Client: The target is a NIPSNAP domain-containing protein from Actinomycetes.

Target sequence: MPATTQVRTYTVREGLLDEWVRRWQEEIVPLRLKFGFCLGGAWIDRERHHFIWEISFEGPETFAERNRHYWDSPEREAMALNPEDYLLSTDVREVTRVY

Starting nanobody: EVQLLESGGGEVQPGGSLRLSCAASGFSVSSYHMSWYRQAPGKQREWVSVIFKSGGTHYAESVKGRFTISRDNAKNTLYLQMSSLRAEDTAVYYCAKEDFEYGDLTAYWGQGTLVTVKP

Predicted structure:
Amino acid sequence: MPATTQVRTYTVREGLLDEWVRRWQEEIVPLRLKFGFCLGGAWIDRERHHFIWEISFEGPETFAERNRHYWDSPEREAMALNPEDYLLSTDVREVTRVY
Amino acid sequence: EVQLLESGGGEVQPGGSLRLSCAASGFSVSSYHMSWYRQAPGKQREWVSVIFKSGGTHYAESVKGRFTISRDNAKNTLYLQMSSLRAEDTAVYYCAKEDFEYGDLTAYWGQGTLVTVKP
């Protein structure tokens, strides 16, 4: 059982959903994996402009601590991909798997 | 304390123009992405436009070419210049400060200013 799992639902700015998905796949995914995160499913709801994904972490540090390390890293800075340029809102929920 | 005060709304004829203002206090408008949203009666609030910290801008398709977002850093004020107004632009318009922390984006809202485009 993962120590911490989040389901994230992002509302993406009109016209930017396809670009967000492409950059998420090409840039965010590899770096998240390098930092020891596990990624579950990822989905779009095109009608609502939502991007939905699962991310988890199990390790000696908490999810929050590893997430801070990821965001503060030189590699994340050099990516030059700022989610706030694409997103109108985020909903981040810590979840427990039941199935 | 973050405060946002919208003004400049009113009644206008189709094809007319209005400029909305949002006076900000408690932060610098140049340090955050700043946005306009609107909410028509019986509809969900919808995003209209953003001005990025960098000064770049982006618009919803429904307002592209008709609305211009801008800011005056010396006055700490955000603007929305609206032209070629249509009946569907009738809504309460809200100014928003966008704040991003480690995967979470939140918005701080003003009270809104009503724009009515007469049929």

Consultant: Every structure and binding effect discussed here is computed rather than measured.

Client: Numbering sequentially along each chain, does F100M with Y102K in the binder weaken or strengthen the interaction?

Consultant: It greatly weakens the predicted interaction. In the starting design, our baseline, both CDR3 rings lie against target W71. F100 also touches target P83 and E84, while Y102 meets target R68 and hydrogen-bonds to D72. The mutant has no reliable pose, but flexible chains plausibly replace those flat surfaces poorly.

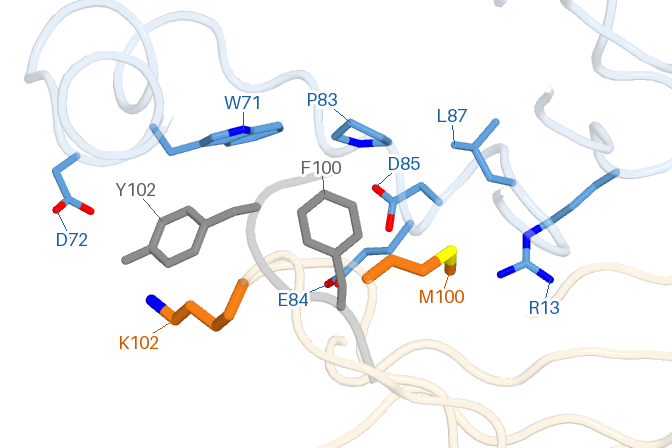
F100M and Y102K are overlaid on the baseline pose near target W71, D72 and E84, with old side chains gray, new ones orange and target residues blue. These views use one predicted model apiece and draw its polar contacts as dashes; a bond that most other predictions lack is treated as absent in the text.

Client: Is Y102F alone likely to gain or lose affinity?

Consultant: Likely to lose a great deal, by prediction. Phenylalanine keeps the ring but lacks the hydroxyl that bonds to target D72, and the binder can no longer be placed with confidence. This suggests that the polar tip matters and a ring alone is insufficient.

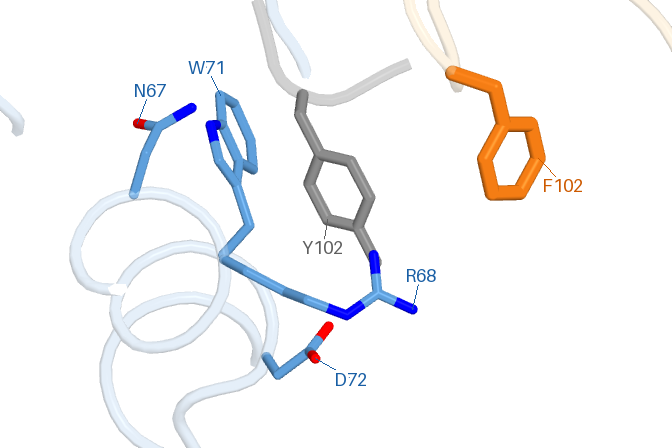
Y102F is overlaid on the baseline pose beside target N67, R68, W71 and D72.

Client: Up, down or flat: how does Y102V with G103Y affect binding?

Consultant: Sharply down, in the model. Valine cannot supply the bond to target D72, and a bulky ring replaces a CDR3 glycine that only grazes target W71, T90 and V92. Lost contacts or crowding could be responsible, though no dependable pose emerges.

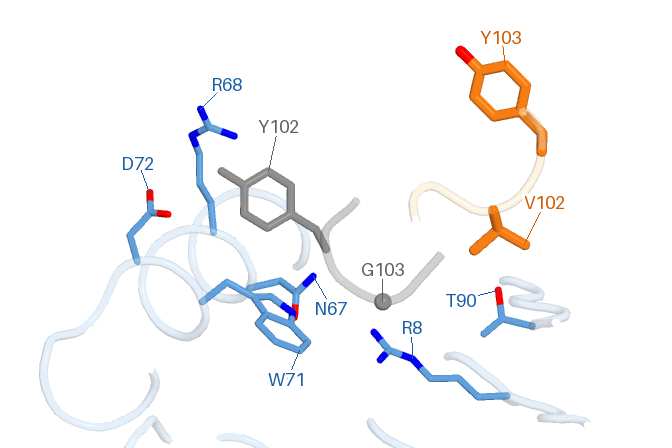
Y102V and G103Y are laid onto the baseline pose near target W71, D72 and T90.

Client: In the model, does E98Q with Y102T tighten or loosen the complex?

Consultant: It loosens the modelled complex. Glutamine removes the charge behind CDR3's salt bridge to target R13, and threonine lacks the ring that lies against target R68 and W71. The pose is uncertain, and the contacts don't explain why this pair costs less than Y102F.

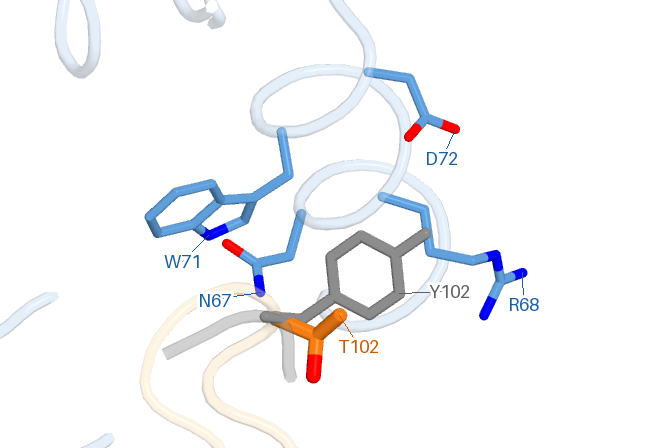
Y102T is shown with target N67, R68, W71 and D72.

Client: Can you tell me whether F52N with H58L improves or worsens binding?

Consultant: It worsens predicted binding. In CDR2, F52 rests on target D85, while H58 lies against target R13 and L16 and bonds to the E14 backbone. Both rings go, and leucine's side chain cannot hydrogen-bond. Either change may explain why no clear pose remains.

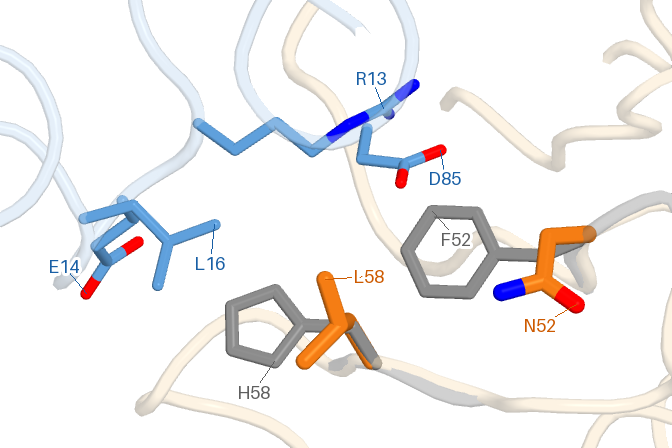
H58L and F52N are overlaid on the baseline pose near target R13, E14, L16 and D85.

Client: Do F52R, Y102L and L105Y together strengthen or weaken the interaction?

Consultant: They are predicted to weaken it severely. The binder gives up its ring against target D85 and its hydroxyl for D72, and CDR3's L105, which sits against target L87 and L88, becomes bulkier. With three changes and no trustworthy pose, the blame can't be divided.

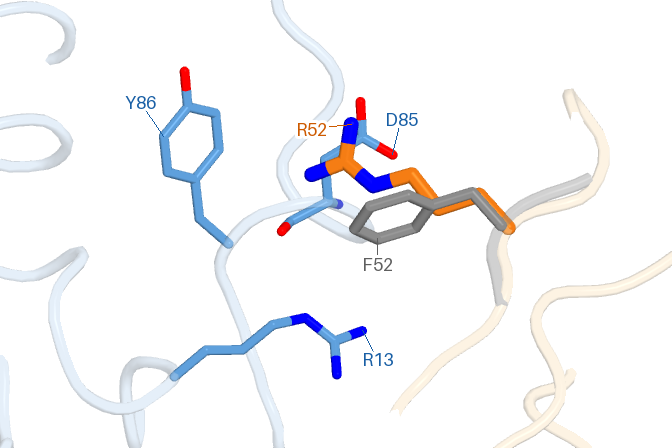
F52R is laid onto the baseline pose beside target R13, D85 and Y86.

Client: Would you expect F100N, Y102L and L105V to gain or lose affinity?

Consultant: The expected loss is large. Both rings against target W71 disappear, and valine offers less reach toward target L87 and L88. CDR3 probably loses too much packing surface, although the mutant's placement is unresolved.

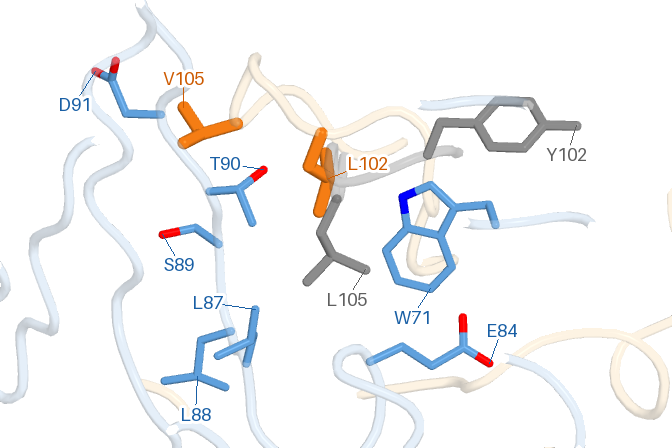
Y102L and L105V are overlaid on the baseline pose near target W71, L87, L88 and T90.

Client: Does F52Y send binding up, down or flat?

Consultant: Up, by prediction. The ring still rests on target D85, and the added hydroxyl hydrogen-bonds to that residue's backbone, so the gain plausibly comes from adding a bond without sacrificing packing. Elsewhere, binder Y102 gains a backbone hydrogen bond to target W71, and binder L105 settles against target T90. This mutant becomes the baseline.

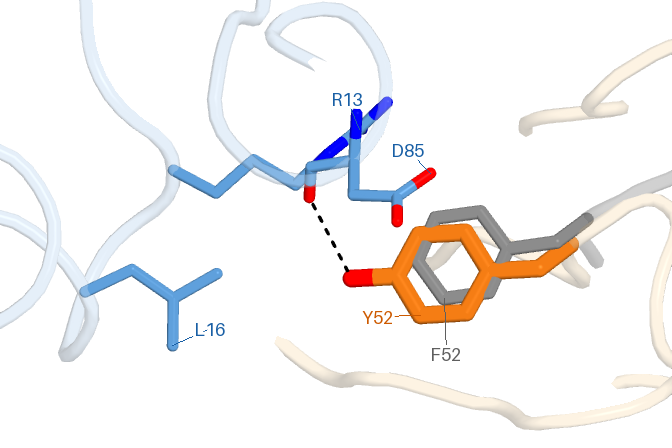
F52Y is shown with target R13, L16 and D85.

Client: Do H33N, H58Y and D104E tighten or loosen the modelled complex?

Consultant: They tighten it in the model. In CDR1, N33 keeps a hydrogen bond to target D85 and trades packing against E84 for a bond to its backbone. Y58 preserves histidine's contacts with target R13, L16 and E14 using a larger ring. In CDR3, the longer E104 reaches target V92, which aspartate only brushed.

Any of these could help, even though binder Y102 loses its backbone bond to target W71 and binder L105 loses contact with target L88. All three changes join the baseline.

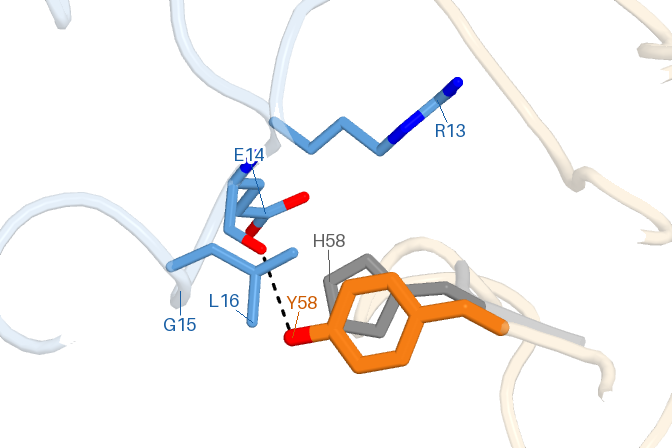
H58Y is shown with target R13, E14, G15 and L16.

Client: Does E104Y with A107I improve or worsen binding?

Consultant: It improves computed binding. Y104 stays against target V92, and a ring probably suits that nonpolar side chain better than a carboxylate does. Also in CDR3, I107 just grazes target L88, where alanine made no lasting contact.

Binder Y102 regains its backbone bond to target W71, and binder L105 returns to target L88 while losing a contact with E84. Neither change can be credited alone, and both enter the baseline.

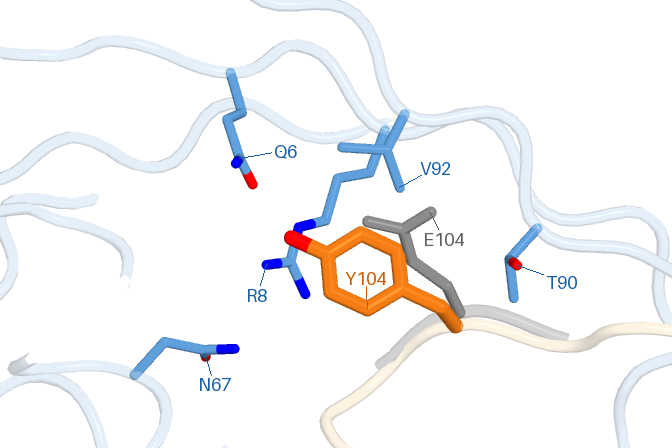
E104Y is shown with target Q6, R8, T90 and V92.

Client: Is the interaction weaker or stronger with V50Y, Y58L and G103L?

Consultant: Much weaker, the model predicts. CDR2's small V50 fits against target R13, where tyrosine may be too large. Leucine at binder position 58 forfeits the bond to the target's E14 backbone, and leucine at 103 may crowd the loop. There is no credible pose to distinguish these explanations.

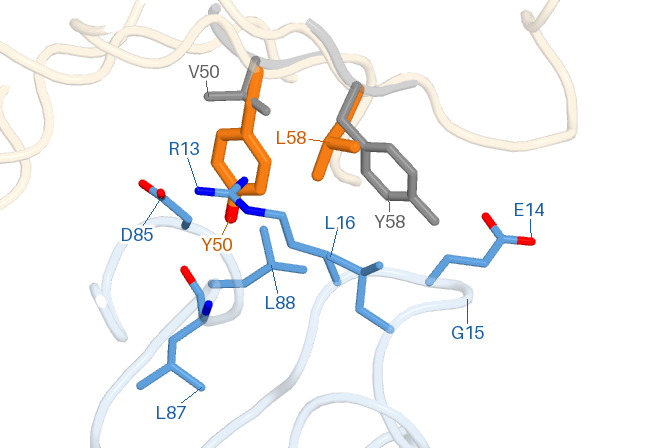
Y58L and V50Y are laid onto the baseline pose near target R13, E14, L16 and L88.

Client: Assess whether N33D, Y102N and Y104Q are likely to gain or lose affinity.

Consultant: Predicted affinity falls steeply. The binder adopts a different pose, in which D33 and N102 have no stable target contacts and Q104 meets target P74 instead of V92. Aspartate may be repelled by target E84 and D85, to which neutral N33 bonds, while asparagine probably cannot span target W71 and D72 as Y102 does.

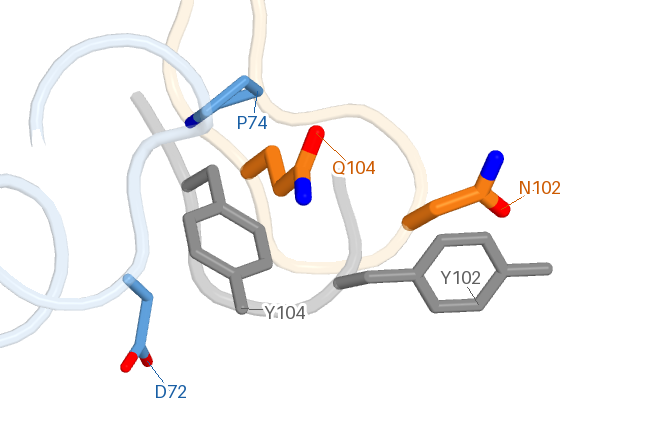
Y102N and Y104Q appear near target D72 and P74, with the baseline binder laid onto the new pose.

Client: Up, down or flat for Y58F with Y102R?

Consultant: Down, in the prediction. F58 still lies against target R13 and L16 but loses the bond to the E14 backbone, and the binder's framework W47 loses contact with target R13. R102 keeps the backbone bonds and the packing against target R68 and W71, and forms a salt bridge with D72. Its reach and polar tip may imitate tyrosine well enough to hold the pose, but either change could account for the loss.

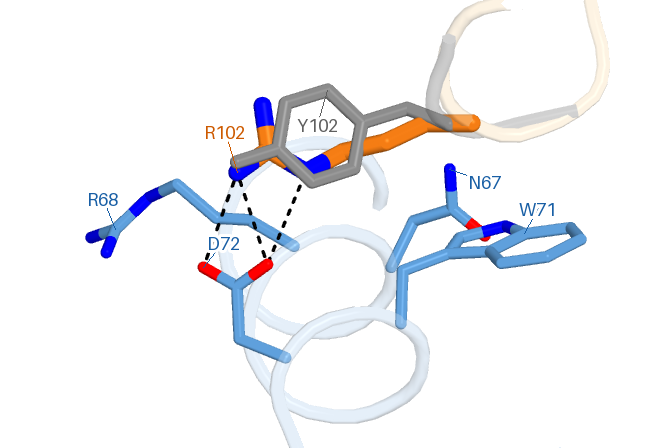
Y102R is shown with target N67, R68, W71 and D72.

Client: Is the computed complex tighter or looser with N33D and Y102G?

Consultant: Far looser, as modelled. The pose shifts, and neither new residue holds on to the target. Glycine removes the whole side chain that engages target R68, W71 and D72, and aspartate again brings negative charge to a position that faced target E84 and D85. Both plausibly contribute.

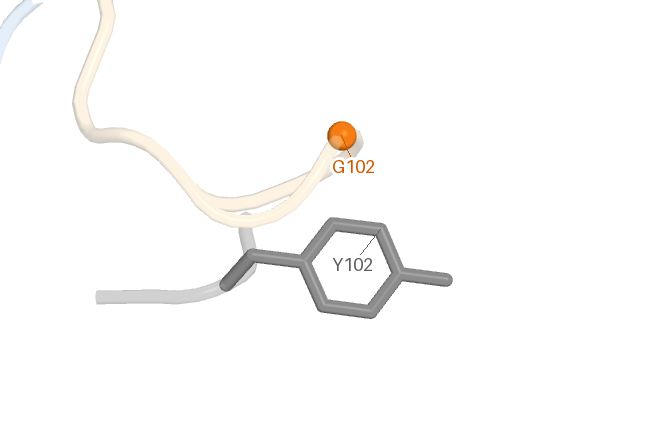
Y102G is shown with the baseline binder laid onto the new pose and no target residue near enough to draw.

Client: Can you tell me whether F100Y, Y102H and G103L improve or worsen binding?

Consultant: They worsen predicted binding greatly. F100Y adds a hydroxyl near target W71 and P83, histidine may fall short of target D72, and leucine adds bulk where glycine skims target W71 and T90. These remain possibilities, since the model finds no convincing arrangement.

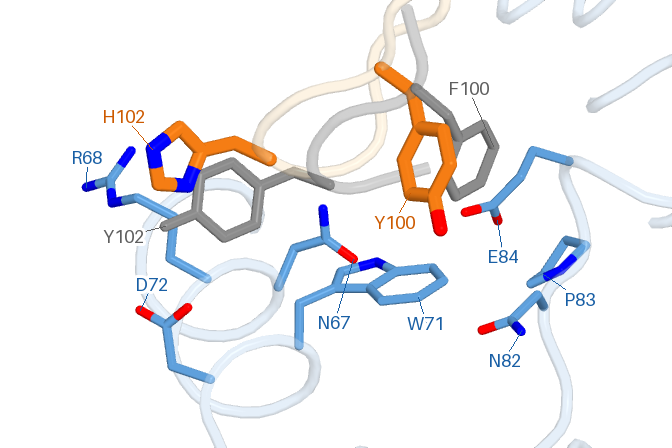
F100Y and Y102H are overlaid on the baseline pose near target W71, D72, P83 and E84.

Client: Do K53E, F100Y and G103V weaken or strengthen the interaction?

Consultant: They weaken the computed interaction markedly. CDR2's K53 forms a salt bridge with target E84, so reversing its charge probably turns attraction into repulsion. The extra hydroxyl and branched valine could also disturb CDR3 beside target W71, but the mutant's pose is too uncertain to tell.

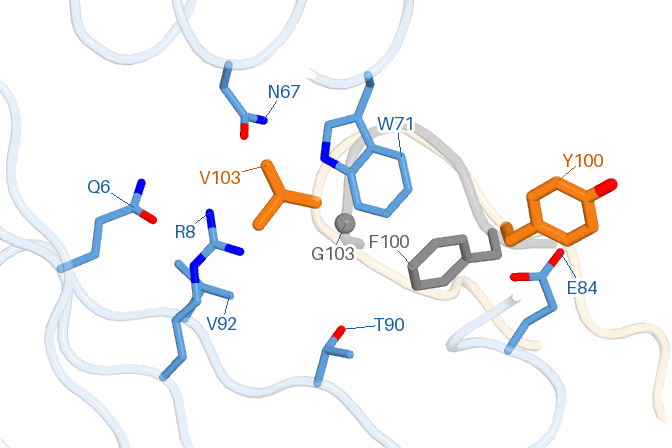
F100Y and G103V are laid onto the baseline pose near target W71, E84, T90 and V92.

Client: Is Y58D likely to gain or lose affinity?

Consultant: It is expected to lose affinity. The short aspartate keeps none of tyrosine's contacts with target R13, L16 or E14, despite R13's opposite charge. Binder W47 also loses target R13, while binder Y52 picks up that contact but drops its bond to the target's D85 backbone. Reach and packing seem to matter more here than charge.

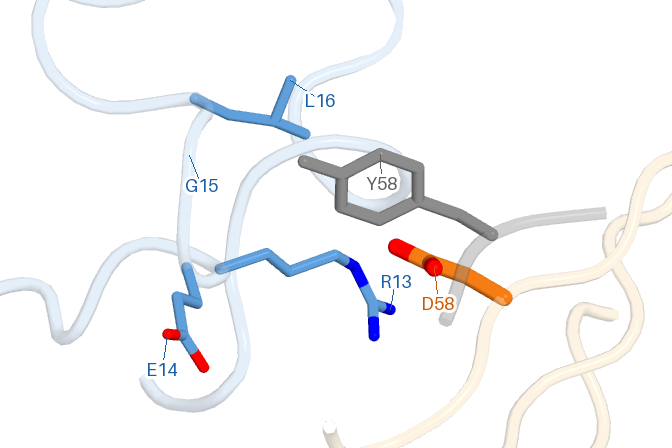
Y58D is shown with target R13, E14, G15 and L16.

Client: Which design comes out best overall?

Consultant: The baseline carrying H33N, F52Y, H58Y, D104Y and A107I. Its predicted binding is far better than the starting design's, and its interface is modelled with confidence.

Its sequence is: EVQLLESGGGEVQPGGSLRLSCAASGFSVSSYNMSWYRQAPGKQREWVSVIYKSGGTYYAESVKGRFTISRDNAKNTLYLQMSSLRAEDTAVYYCAKEDFEYGYLTIYWGQGTLVTVKP

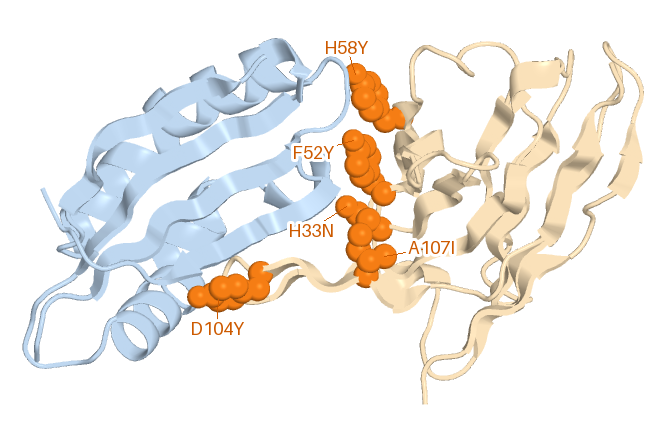
The whole final complex shows the target in pale blue and the binder in pale orange, with side chains that differ from the start as orange spheres.

Client: What does this target want from a binder?

Consultant: In CDR3, the predictions favor F100 and Y102 against target W71, with tyrosine's hydroxyl reaching target D72. They also favor Y104 against target V92, and L105 along the target's L88 to T90 strand.

The target's acidic E84 and D85 suit neutral hydrogen-bonding side chains, binder N33 and Y52, alongside positive K53. Target R13 pairs with binder E98 and is flanked by W47, V50 and Y58, whose hydroxyl bonds to the target's E14 backbone.

The clearest evidence is for tyrosine at binder positions 52, 58 and 102, where single changes isolate the effect. More tentatively, because those changes come in groups, the predictions argue against acids at 33 or 53, extra bulk at 50, and replacing G103.